# Reading a Charged and Greasy Surface: Binder Design Against UreE

How does a small protein hold a surface that is oily in one place and positively charged right beside it? That is the problem posed by this site on UreE, a urease accessory protein from Lactobacillales. Greasy side chains want to be covered by other greasy side chains, while lysines and arginines want acidic partners. A binder must serve both from one rigid scaffold, here a minibinder of 92 residues.

All of this is computed, not measured: structures come from a prediction model, and each effect reflects how that model rates the interface. Whether any of these designs really binds is unknown.

Target sequence: MILTHVYRKIEEIPNIDTYHLETATVSSDDLMKSILRVKTDHGNEYGIRLEDPSQIMENGTTFQLGDHELLVLNVLADEAIVITPKDINEMGVIAHLLGNLHKPIQVQNGQITLLFDKVVVLTLDKHRVNYEIKKVTLDQPMRYADLTNGK

Starting binder sequence: SAADAKALEEVLFDIEIANRDFKNNYGMSLTKLDYEFERDADGNISKVTMDLYFAMENYDGDILRVRETLIDTFDGDGELTKFDSDIELLDN

In silico complex, binder last:
């Protein structure tokens, strides 16, 4: 089923306890998209295609599935790939490799950091590069703007 | 049938997402699309397997190639019951 209209934010819905809720967990990056596929905690698969481009999806956004039935978006923080090259030569090789994937990266304190991306992970694995996956949180000094398609 | 039409709407939706994601995330274009239908005992679409091929030229002039496999599984009424995806780097 493909859902086309945002209903309401969950905190704005009166008598919410009378509703059946299915929760889909999405990333902050997914909220920037107007079309996506989501899977709920009940194992159901839904499509989202926003017909109104002015509609905003955020944590607690709902979609109507039926009478007293709602899909609720639960937003988790994005993940980051952190690479610690052994030396400056390896740093240069990895940065060049990632530049060829058109990925914005941050280079700081001897580390390369970028947003999680499956093609990047596959490429790093193919080249036998070690990396870590870390969650990006609000109490981290990392800026999303430095890691997005800004430059 | 009405079930088949509903299933194909989901299939086209999933292709659209993949095409936009690869273009937006990597600057890659779709170069080939292969698909295969399976049908249940009533003749309704029960599964669609899609192989989407993407490519781009990198800054060194080399071609990076990727295949995404999508699998949509349906019940007898054309409702999507499962969506699977996998990405593979291709050698050139």
């Amino acid at each position: 089923m493909i859902l086309t209209h945002v209903y309401r934010k969950i905190e704005e819905i009166p008598n919410i306890d009378t509703y059946h809720l299915e929760t889909a967990t999405v990333s902050s990056d997914d909220l920037m998209k107007s079309i996506l596929r989501v899977k709920t905690d009940h194992g159901n698969e839904y499509g989202i295609r926003l017909e109104d481009p002015s509609q905003i999806m955020e944590n607690g956004t709902t979609f109507q599935l039926g009478d007293h039935e709602l899909l609720v978006l639960n937003v988790l923080a994005d993940e980051a790939i952190v690479i610690t090259p052994k030396d400056i030569n390896e740093m240069g090789v990895i940065a060049h490799l990632l530049g060829n994937l058109h990925k914005p990266i941050q280079v700081q304190n001897g580390q390369i950091t970028l947003l999680f991306d499956k093609v990047v992970v596959l490429t790093l694995d193919k080249h036998r590069v070690n990396y870590e996956i870390k969650k990006v949180t609000l109490d981290q000094p990392m800026r999303y703007a430095d890691l997005t398609n800004g430059k | 049938s009405a079930a088949d039409a509903k299933a194909l709407e989901e299939v086209l939706f999933d292709i659209e997402i993949a095409n936009r994601d690869f273009k937006n995330n990597y600057g890659m274009s779709l170069t080939k699309l292969d698909y295969e239908f399976e049908r249940d005992a009533d003749g309704n679409i029960s599964k669609v397997t899609m192989d989407l091929y993407f490519a781009m030229e990198n800054y060194d002039g080399d071609i990076l190639r990727v295949r995404e496999t999508l699998i949509d599984t349906f019940d007898g009424d054309g409702e999507l019951t499962k969506f699977d995806s996998d990405i593979e780097l291709l050698d050139n």

On the target, I35, L36, R37 and R49 lie on strands, with M1, I2 and K33 in loops nearby. Further along are the helix residues N100, L101, V119 and L122, and the loop residues H102, K103 and D117. The binder's first helix faces the strands with F13 and I17, flanked by the acids E10, D14, E16 and D21. Its strands and loops supply M56, N58, Y59, D60, L80, F83, I87 and L89. This starting design is the first reference, and each candidate is compared with the reference of its moment.

## F to W at position 13

F13 sits mid-helix, touching I2, I35, L36, R37, G47, I48 and R49 of the target. Can an even larger aromatic ring take its place? Predicted affinity decreases sharply, and the reference stays. The model finds no placement for W13 that it trusts, so there are no new contacts to read. One inference is that the bulkier tryptophan is too large for this crowded spot.

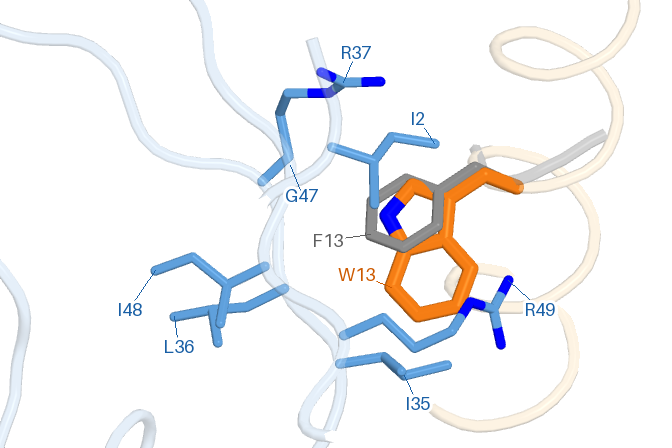
Close-up of F to W at position 13, laid onto the earlier design's pose, with the old side chain gray, the new one orange and target residues I2, I35, L36, R37, G47, I48 and R49 blue. Only one of the repeated predictions is pictured each time, with dashes for its possible hydrogen bonds; the text goes by what most predictions agree on, which may be fewer bonds.

## I to Y at position 17

One helical turn along, I17 covers the target's I35 and L36. What if tyrosine does that job? The candidate ranks worse, so the reference is kept. Y17 still covers both residues, which means the contacts alone don't explain the loss. Perhaps a larger side chain with a polar hydroxyl suits this greasy pair less well than a purely aliphatic one.

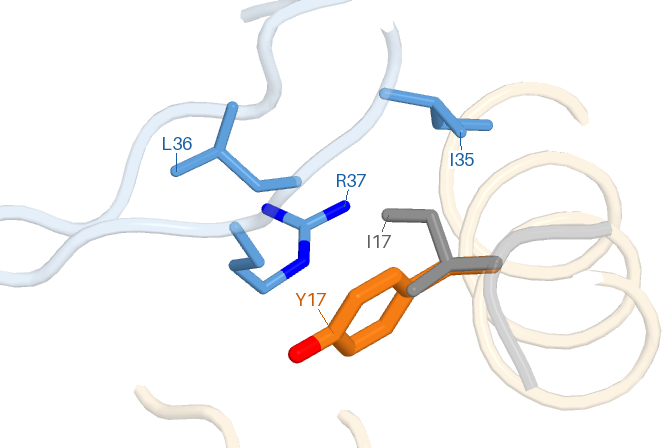
Close-up of I to Y at position 17, with target residues I35, L36 and R37.

## F to Q at position 83

F83, on the binder's last strand, lays its ring against R37 and E45 of the target, and its backbone hydrogen-bonds to E45. Does the interface need that ring? Apparently not much: the predicted affinity is about the same, and the reference doesn't change. Q83 loses the packing but keeps the hydrogen bond, which belongs to the backbone. Elsewhere, the binder's E79 gains a hydrogen bond to the backbone of M1, which may offset the lost packing.

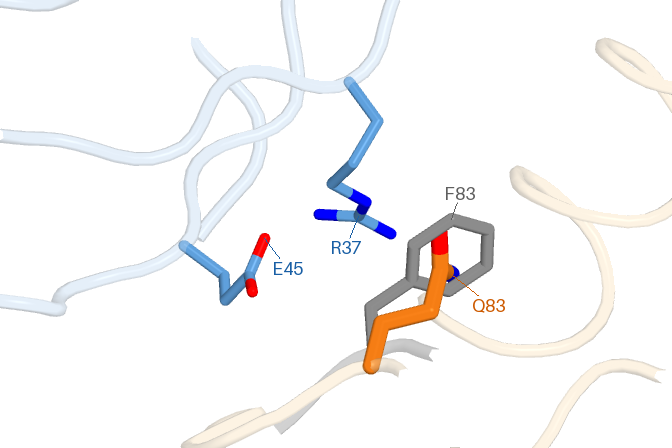
Close-up of F to Q at position 83, with target residues R37 and E45.

## Y to N at position 26

Near the end of the first helix, Y26 packs on K103, D117 and V119 of the target. It also hydrogen-bonds to D117, and its backbone bonds to H102. Could a much smaller polar residue do as well? It does better: the model shows a predicted gain, and this candidate becomes the new reference. N26 keeps the hydrogen bond to D117 and the contact with V119, but gives up the backbone bond and the rest of the packing. The binder's M56 now also touches H102. A plausible reading is that the polar link to D117 matters more here than the bulk of a ring.

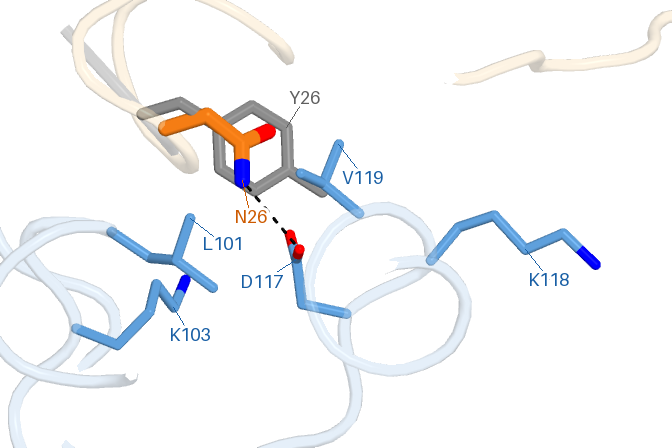
Close-up of Y to N at position 26, with target residues L101, K103, D117, K118 and V119.

## D to H at position 14

D14 forms a salt bridge with the target's R37. What becomes of that corner if the acid turns into histidine? Predicted affinity falls steeply, and the reference with N26 stands. H14 makes only marginal contact with R37, and the binder's F13 and I17 lose their packing on that same arginine, while M56 loses L101. The likely reason is charge: histidine has no negative charge to offer an arginine.

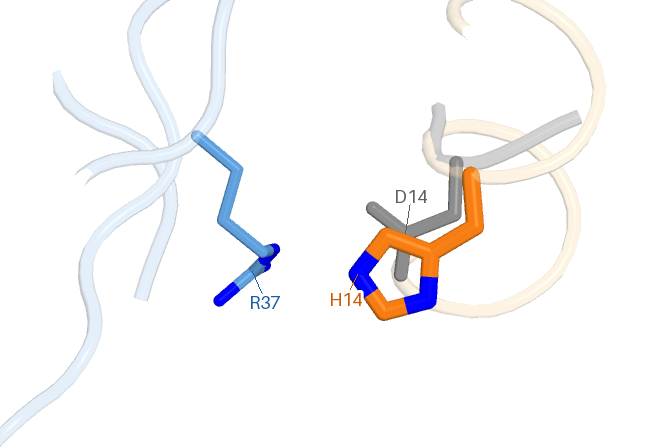
Close-up of D to H at position 14, with target residue R37.

## N to D at position 58

N58, on the binder's second strand, rests against N100 of the target. Does adding a negative charge there matter? The candidate ranks level with the reference, which remains in place. D58 keeps the contact with N100, though neighbouring M56 loses its packing on L101. Since asparagine and aspartate are nearly the same size, an unchanged contact is no surprise.

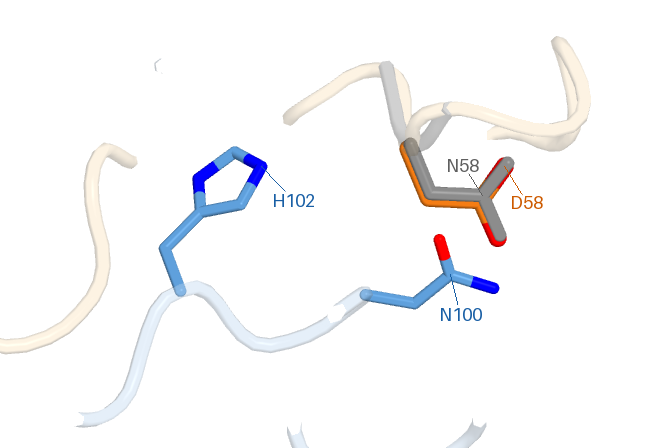
Close-up of N to D at position 58, with target residues N100 and H102.

## F to Q at position 13

Back to the middle of the helix, where F13 still spans the target's strands. Glutamine served at position 83, so might it serve here? No: the model gives a large predicted loss, and the reference is unchanged. Again there is no trustworthy placement to inspect. Glutamine's polar end is probably a poor match for a site lined by I2, I35, L36 and I48.

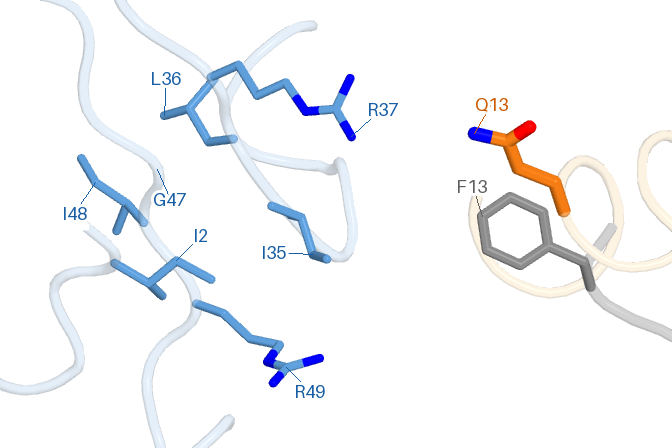
Close-up of F to Q at position 13, with target residues I2, I35, L36, R37, G47, I48 and R49.

## F to L at position 13

What about a side chain that stays greasy but is smaller than phenylalanine? With leucine, predicted affinity increases greatly, and this candidate is the new reference, carrying both N26 and L13. Curiously, L13 touches less: I2, I35, G47 and R49 remain, while L36, R37 and I48 drop out. E9, E10 and E16 each lose a packing contact as well, though E79 gains a hydrogen bond to the backbone of M1. Contact number clearly doesn't explain the gain. A smaller greasy side chain may simply fit with less crowding.

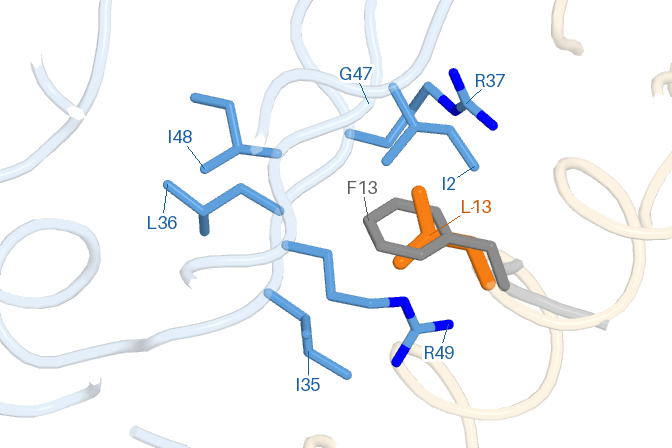
Close-up of F to L at position 13, with target residues I2, I35, L36, R37, G47, I48 and R49.

## L to W at position 13

Now that the reference has changed, does tryptophan fare differently from L13? It doesn't: the candidate ranks far worse, and L13 is retained. As before, the model has no reliable pose to offer. The same inference about excess bulk applies, now against an even smaller starting side chain.

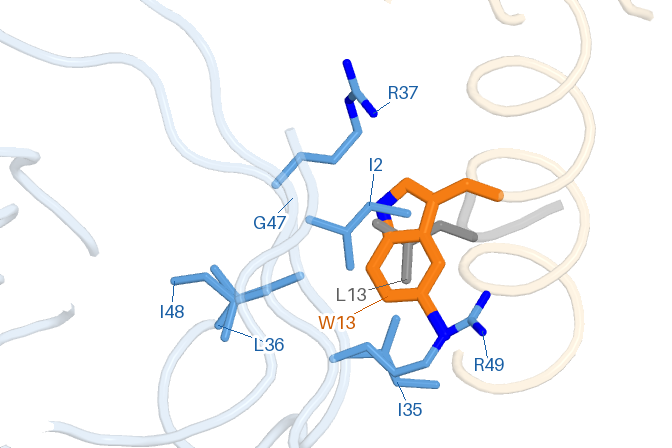
Close-up of L to W at position 13, with target residues I2, I35, L36, R37, G47, I48 and R49.

## L to V at position 13

If smaller than phenylalanine works, is smaller still an improvement? Predicted affinity drops heavily, and the reference holds. V13 barely reaches R49 and loses I2, I35 and G47. Other contacts go too: E16's salt bridge with R49, L80's packing on E45, and the backbone hydrogen bond from F83 to E45. Valine is probably too short to fill the space that leucine covers.

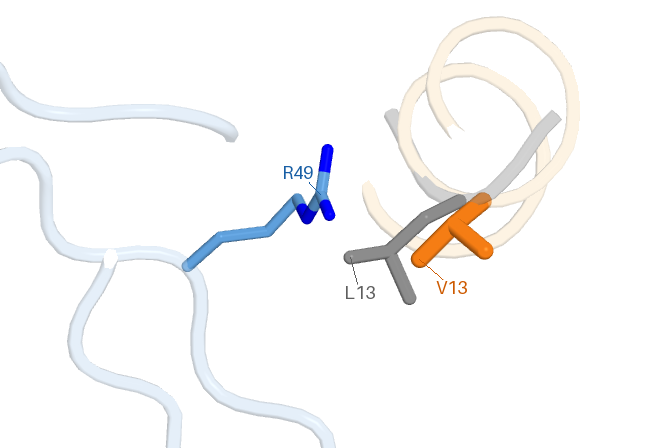
Close-up of L to V at position 13, the old binder laid onto the new pose, with target residue R49.

## L to I at position 80

L80 sits in a loop and packs on R37 and E45 of the target. Isoleucine has the same atoms in a different arrangement, so is it a safe swap? The model says otherwise, with a large predicted loss, and L80 stays. No confident placement emerges, so the contacts can't say why. Size and greasiness are matched, which leaves side-chain shape as a tentative suspect.

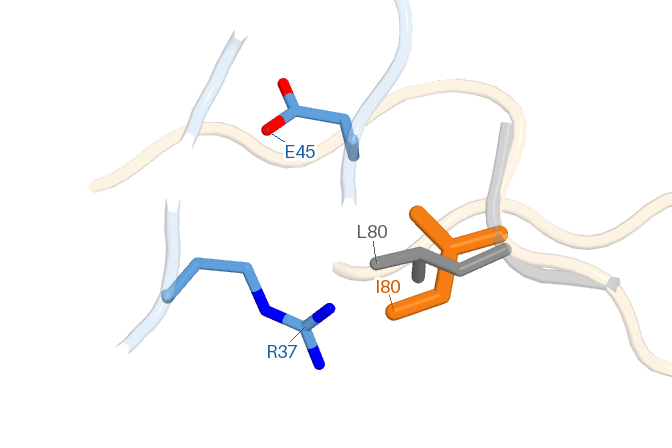
Close-up of L to I at position 80, laid onto the earlier design's pose, with target residues R37 and E45.

## E to G at position 57

On the second strand, E57 only grazes the target's H102. What does removing its side chain cost? Essentially nothing: predicted affinity holds steady, and the reference carries on as it was. G57 sits just as marginally near H102. A side chain that does little at the interface has little to lose.

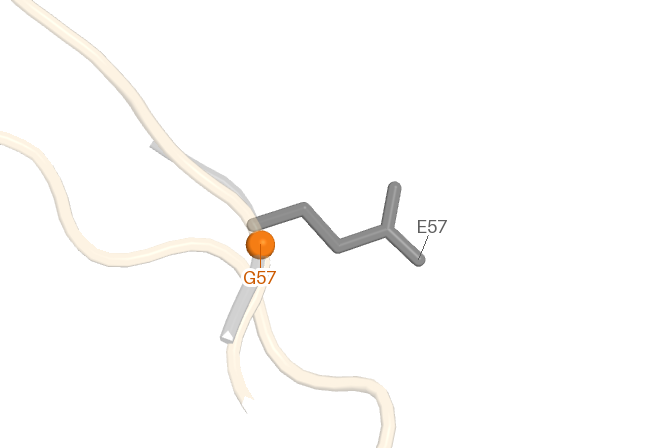
Close-up of E to G at position 57, where no target residue is close enough to be drawn.

## E to Q at position 10

E10 does three things in the reference: it hydrogen-bonds to the backbone of M1, packs on I2 and forms a salt bridge with R37. Can its neutral look-alike, glutamine, do the same? The candidate ranks far worse, and E10 is kept. Q10 makes only faint contact with M1, I2 and G47. L80 also loses its packing on R37, and F83 its backbone bond to E45. With size nearly constant, the missing negative charge is the likeliest cause.

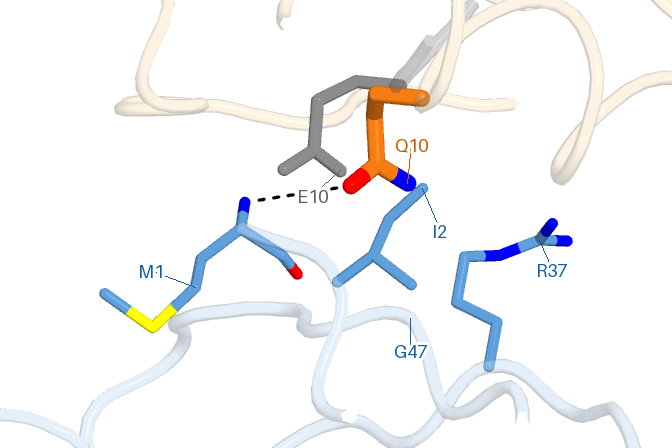
Close-up of E to Q at position 10, with target residues M1, I2, R37 and G47.

## E to W at position 88

E88, on the last strand, lies at the edge of L122. Would a large greasy side chain there find something to hold? Predicted affinity is effectively unchanged, and the reference remains. W88 touches L122 as faintly as E88 did, so the added surface seems to find no partner.

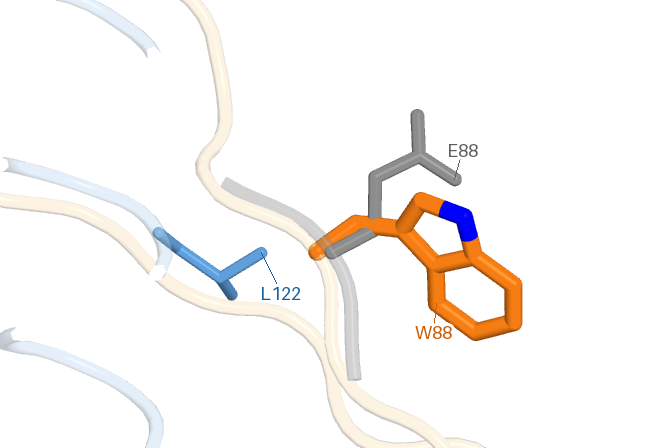
Close-up of E to W at position 88, with target residue L122.

## D to E at position 21

D21 forms a salt bridge with the target's K33. If charge is what counts, shouldn't glutamate do equally well? It ranks far worse, and D21 stays. The puzzle is that E21 keeps the salt bridge and even packs on K33. What disappears is next door: R20 loses its packing on K33 and its hydrogen bond to the backbone of I35. Perhaps the longer acid disturbs that neighbour.

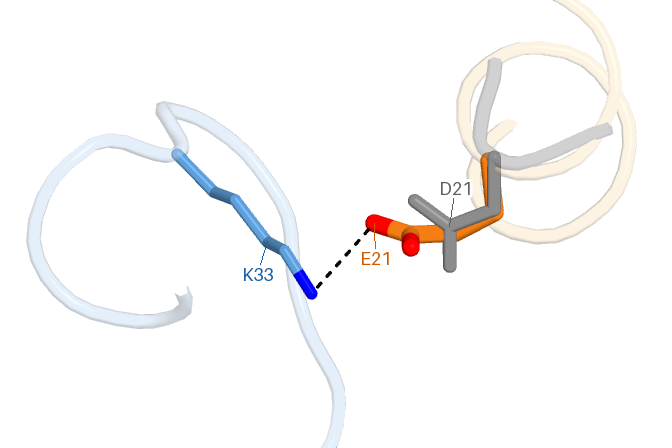
Close-up of D to E at position 21, with target residue K33.

## D to Y at position 21

And if the acid gives way to an aromatic ring? There is another large predicted loss, and the reference is untouched. Y21 packs on K33, S34 and P53 and hydrogen-bonds to the backbone of L31, but the whole pose has shifted, so a contact-by-contact comparison means little. What is certain is that tyrosine cannot supply the negative charge that D21 offers K33.

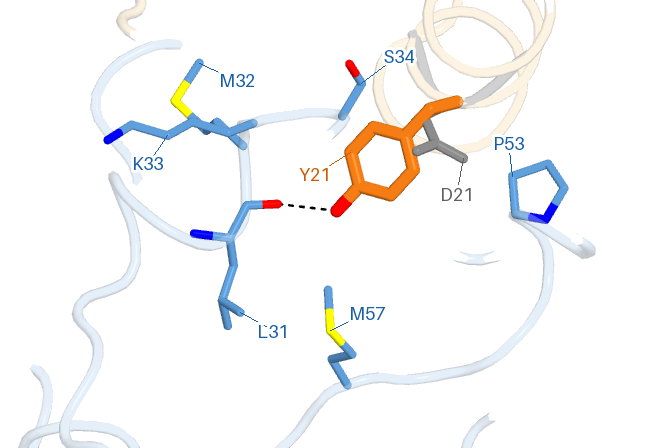
Close-up of D to Y at position 21, the old binder laid onto the new pose, with target residues L31, M32, K33, S34, P53 and M57.

## L to M at position 13

Methionine is greasy and close to leucine in size. Can it stand in for L13? Predicted affinity decreases sharply, and L13 remains in the reference. The model settles on no confident pose, and neither size nor polarity accounts for so large a drop. Methionine's unbranched, more flexible chain may matter, but that is a guess.

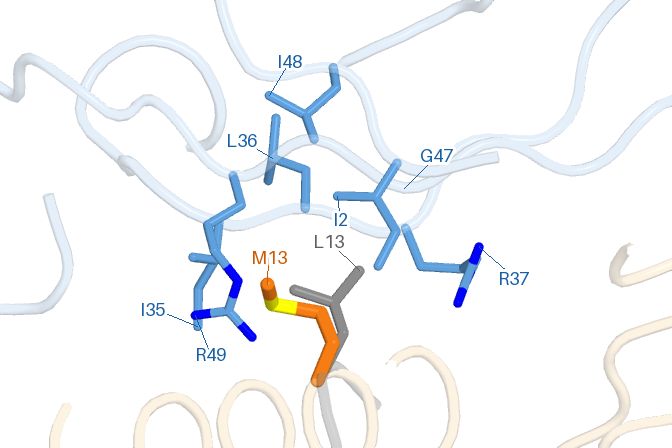
Close-up of L to M at position 13, laid onto the earlier design's pose, with target residues I2, I35, L36, R37, G47, I48 and R49.

## The design that stands

The overall best is the candidate with Y26 replaced by N and F13 by L, which ranks far better than the starting design.

Final binder sequence: SAADAKALEEVLLDIEIANRDFKNNNGMSLTKLDYEFERDADGNISKVTMDLYFAMENYDGDILRVRETLIDTFDGDGELTKFDSDIELLDN

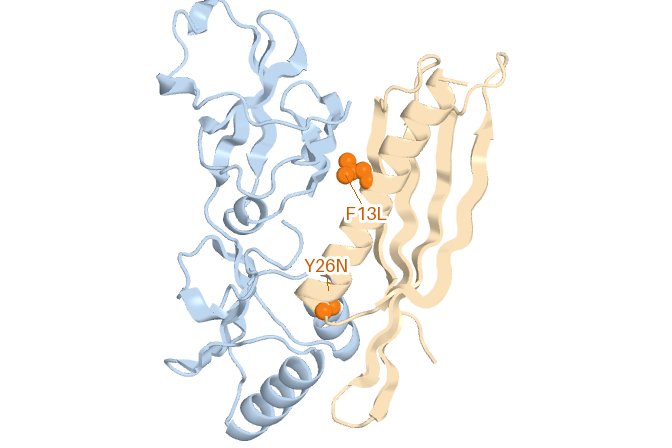
The whole final complex, with the target pale blue, the binder pale orange and the side chains that differ from the start shown as orange spheres.

## What this target wants from a binder

The predictions favor a first helix that is greasy in the middle and acidic around it. Position 13 is the most exacting: leucine ranks above phenylalanine, while tryptophan, glutamine, valine and methionine all fall far behind. A greasy character is therefore not enough, and size explains only part of the pattern. At position 17, isoleucine is preferred to tyrosine against I35 and L36.

Around that core, the target's positive charges call for acids. E10 and D14 both pair with R37, and neither glutamine at 10 nor histidine at 14 makes up for the lost charge. D21 pairs with K33, yet glutamate fails there too, so an acid of the right length seems to be needed. E16 pairs with R49, though no replacement tests it directly.

At the far end of the helix, N26 is favored over tyrosine, keeping a small polar link to D117. In the loop facing R37 and E45, L80 does not tolerate isoleucine, whereas F83 accepts glutamine with little change. Positions 57, 58 and 88 also look permissive in the replacements tried. Contacts from Y59 and D60 to the helix around N100, and from I87 and L89 to L122, persist in the final design but are untested.

What to avoid, then, is removing the acids that face R37 and K33, or assuming that similar side chains are interchangeable at positions 13, 21 and 80. More contacts do not guarantee a better predicted interface, either: both replacements carried forward here touch less of the target than the residues they replace.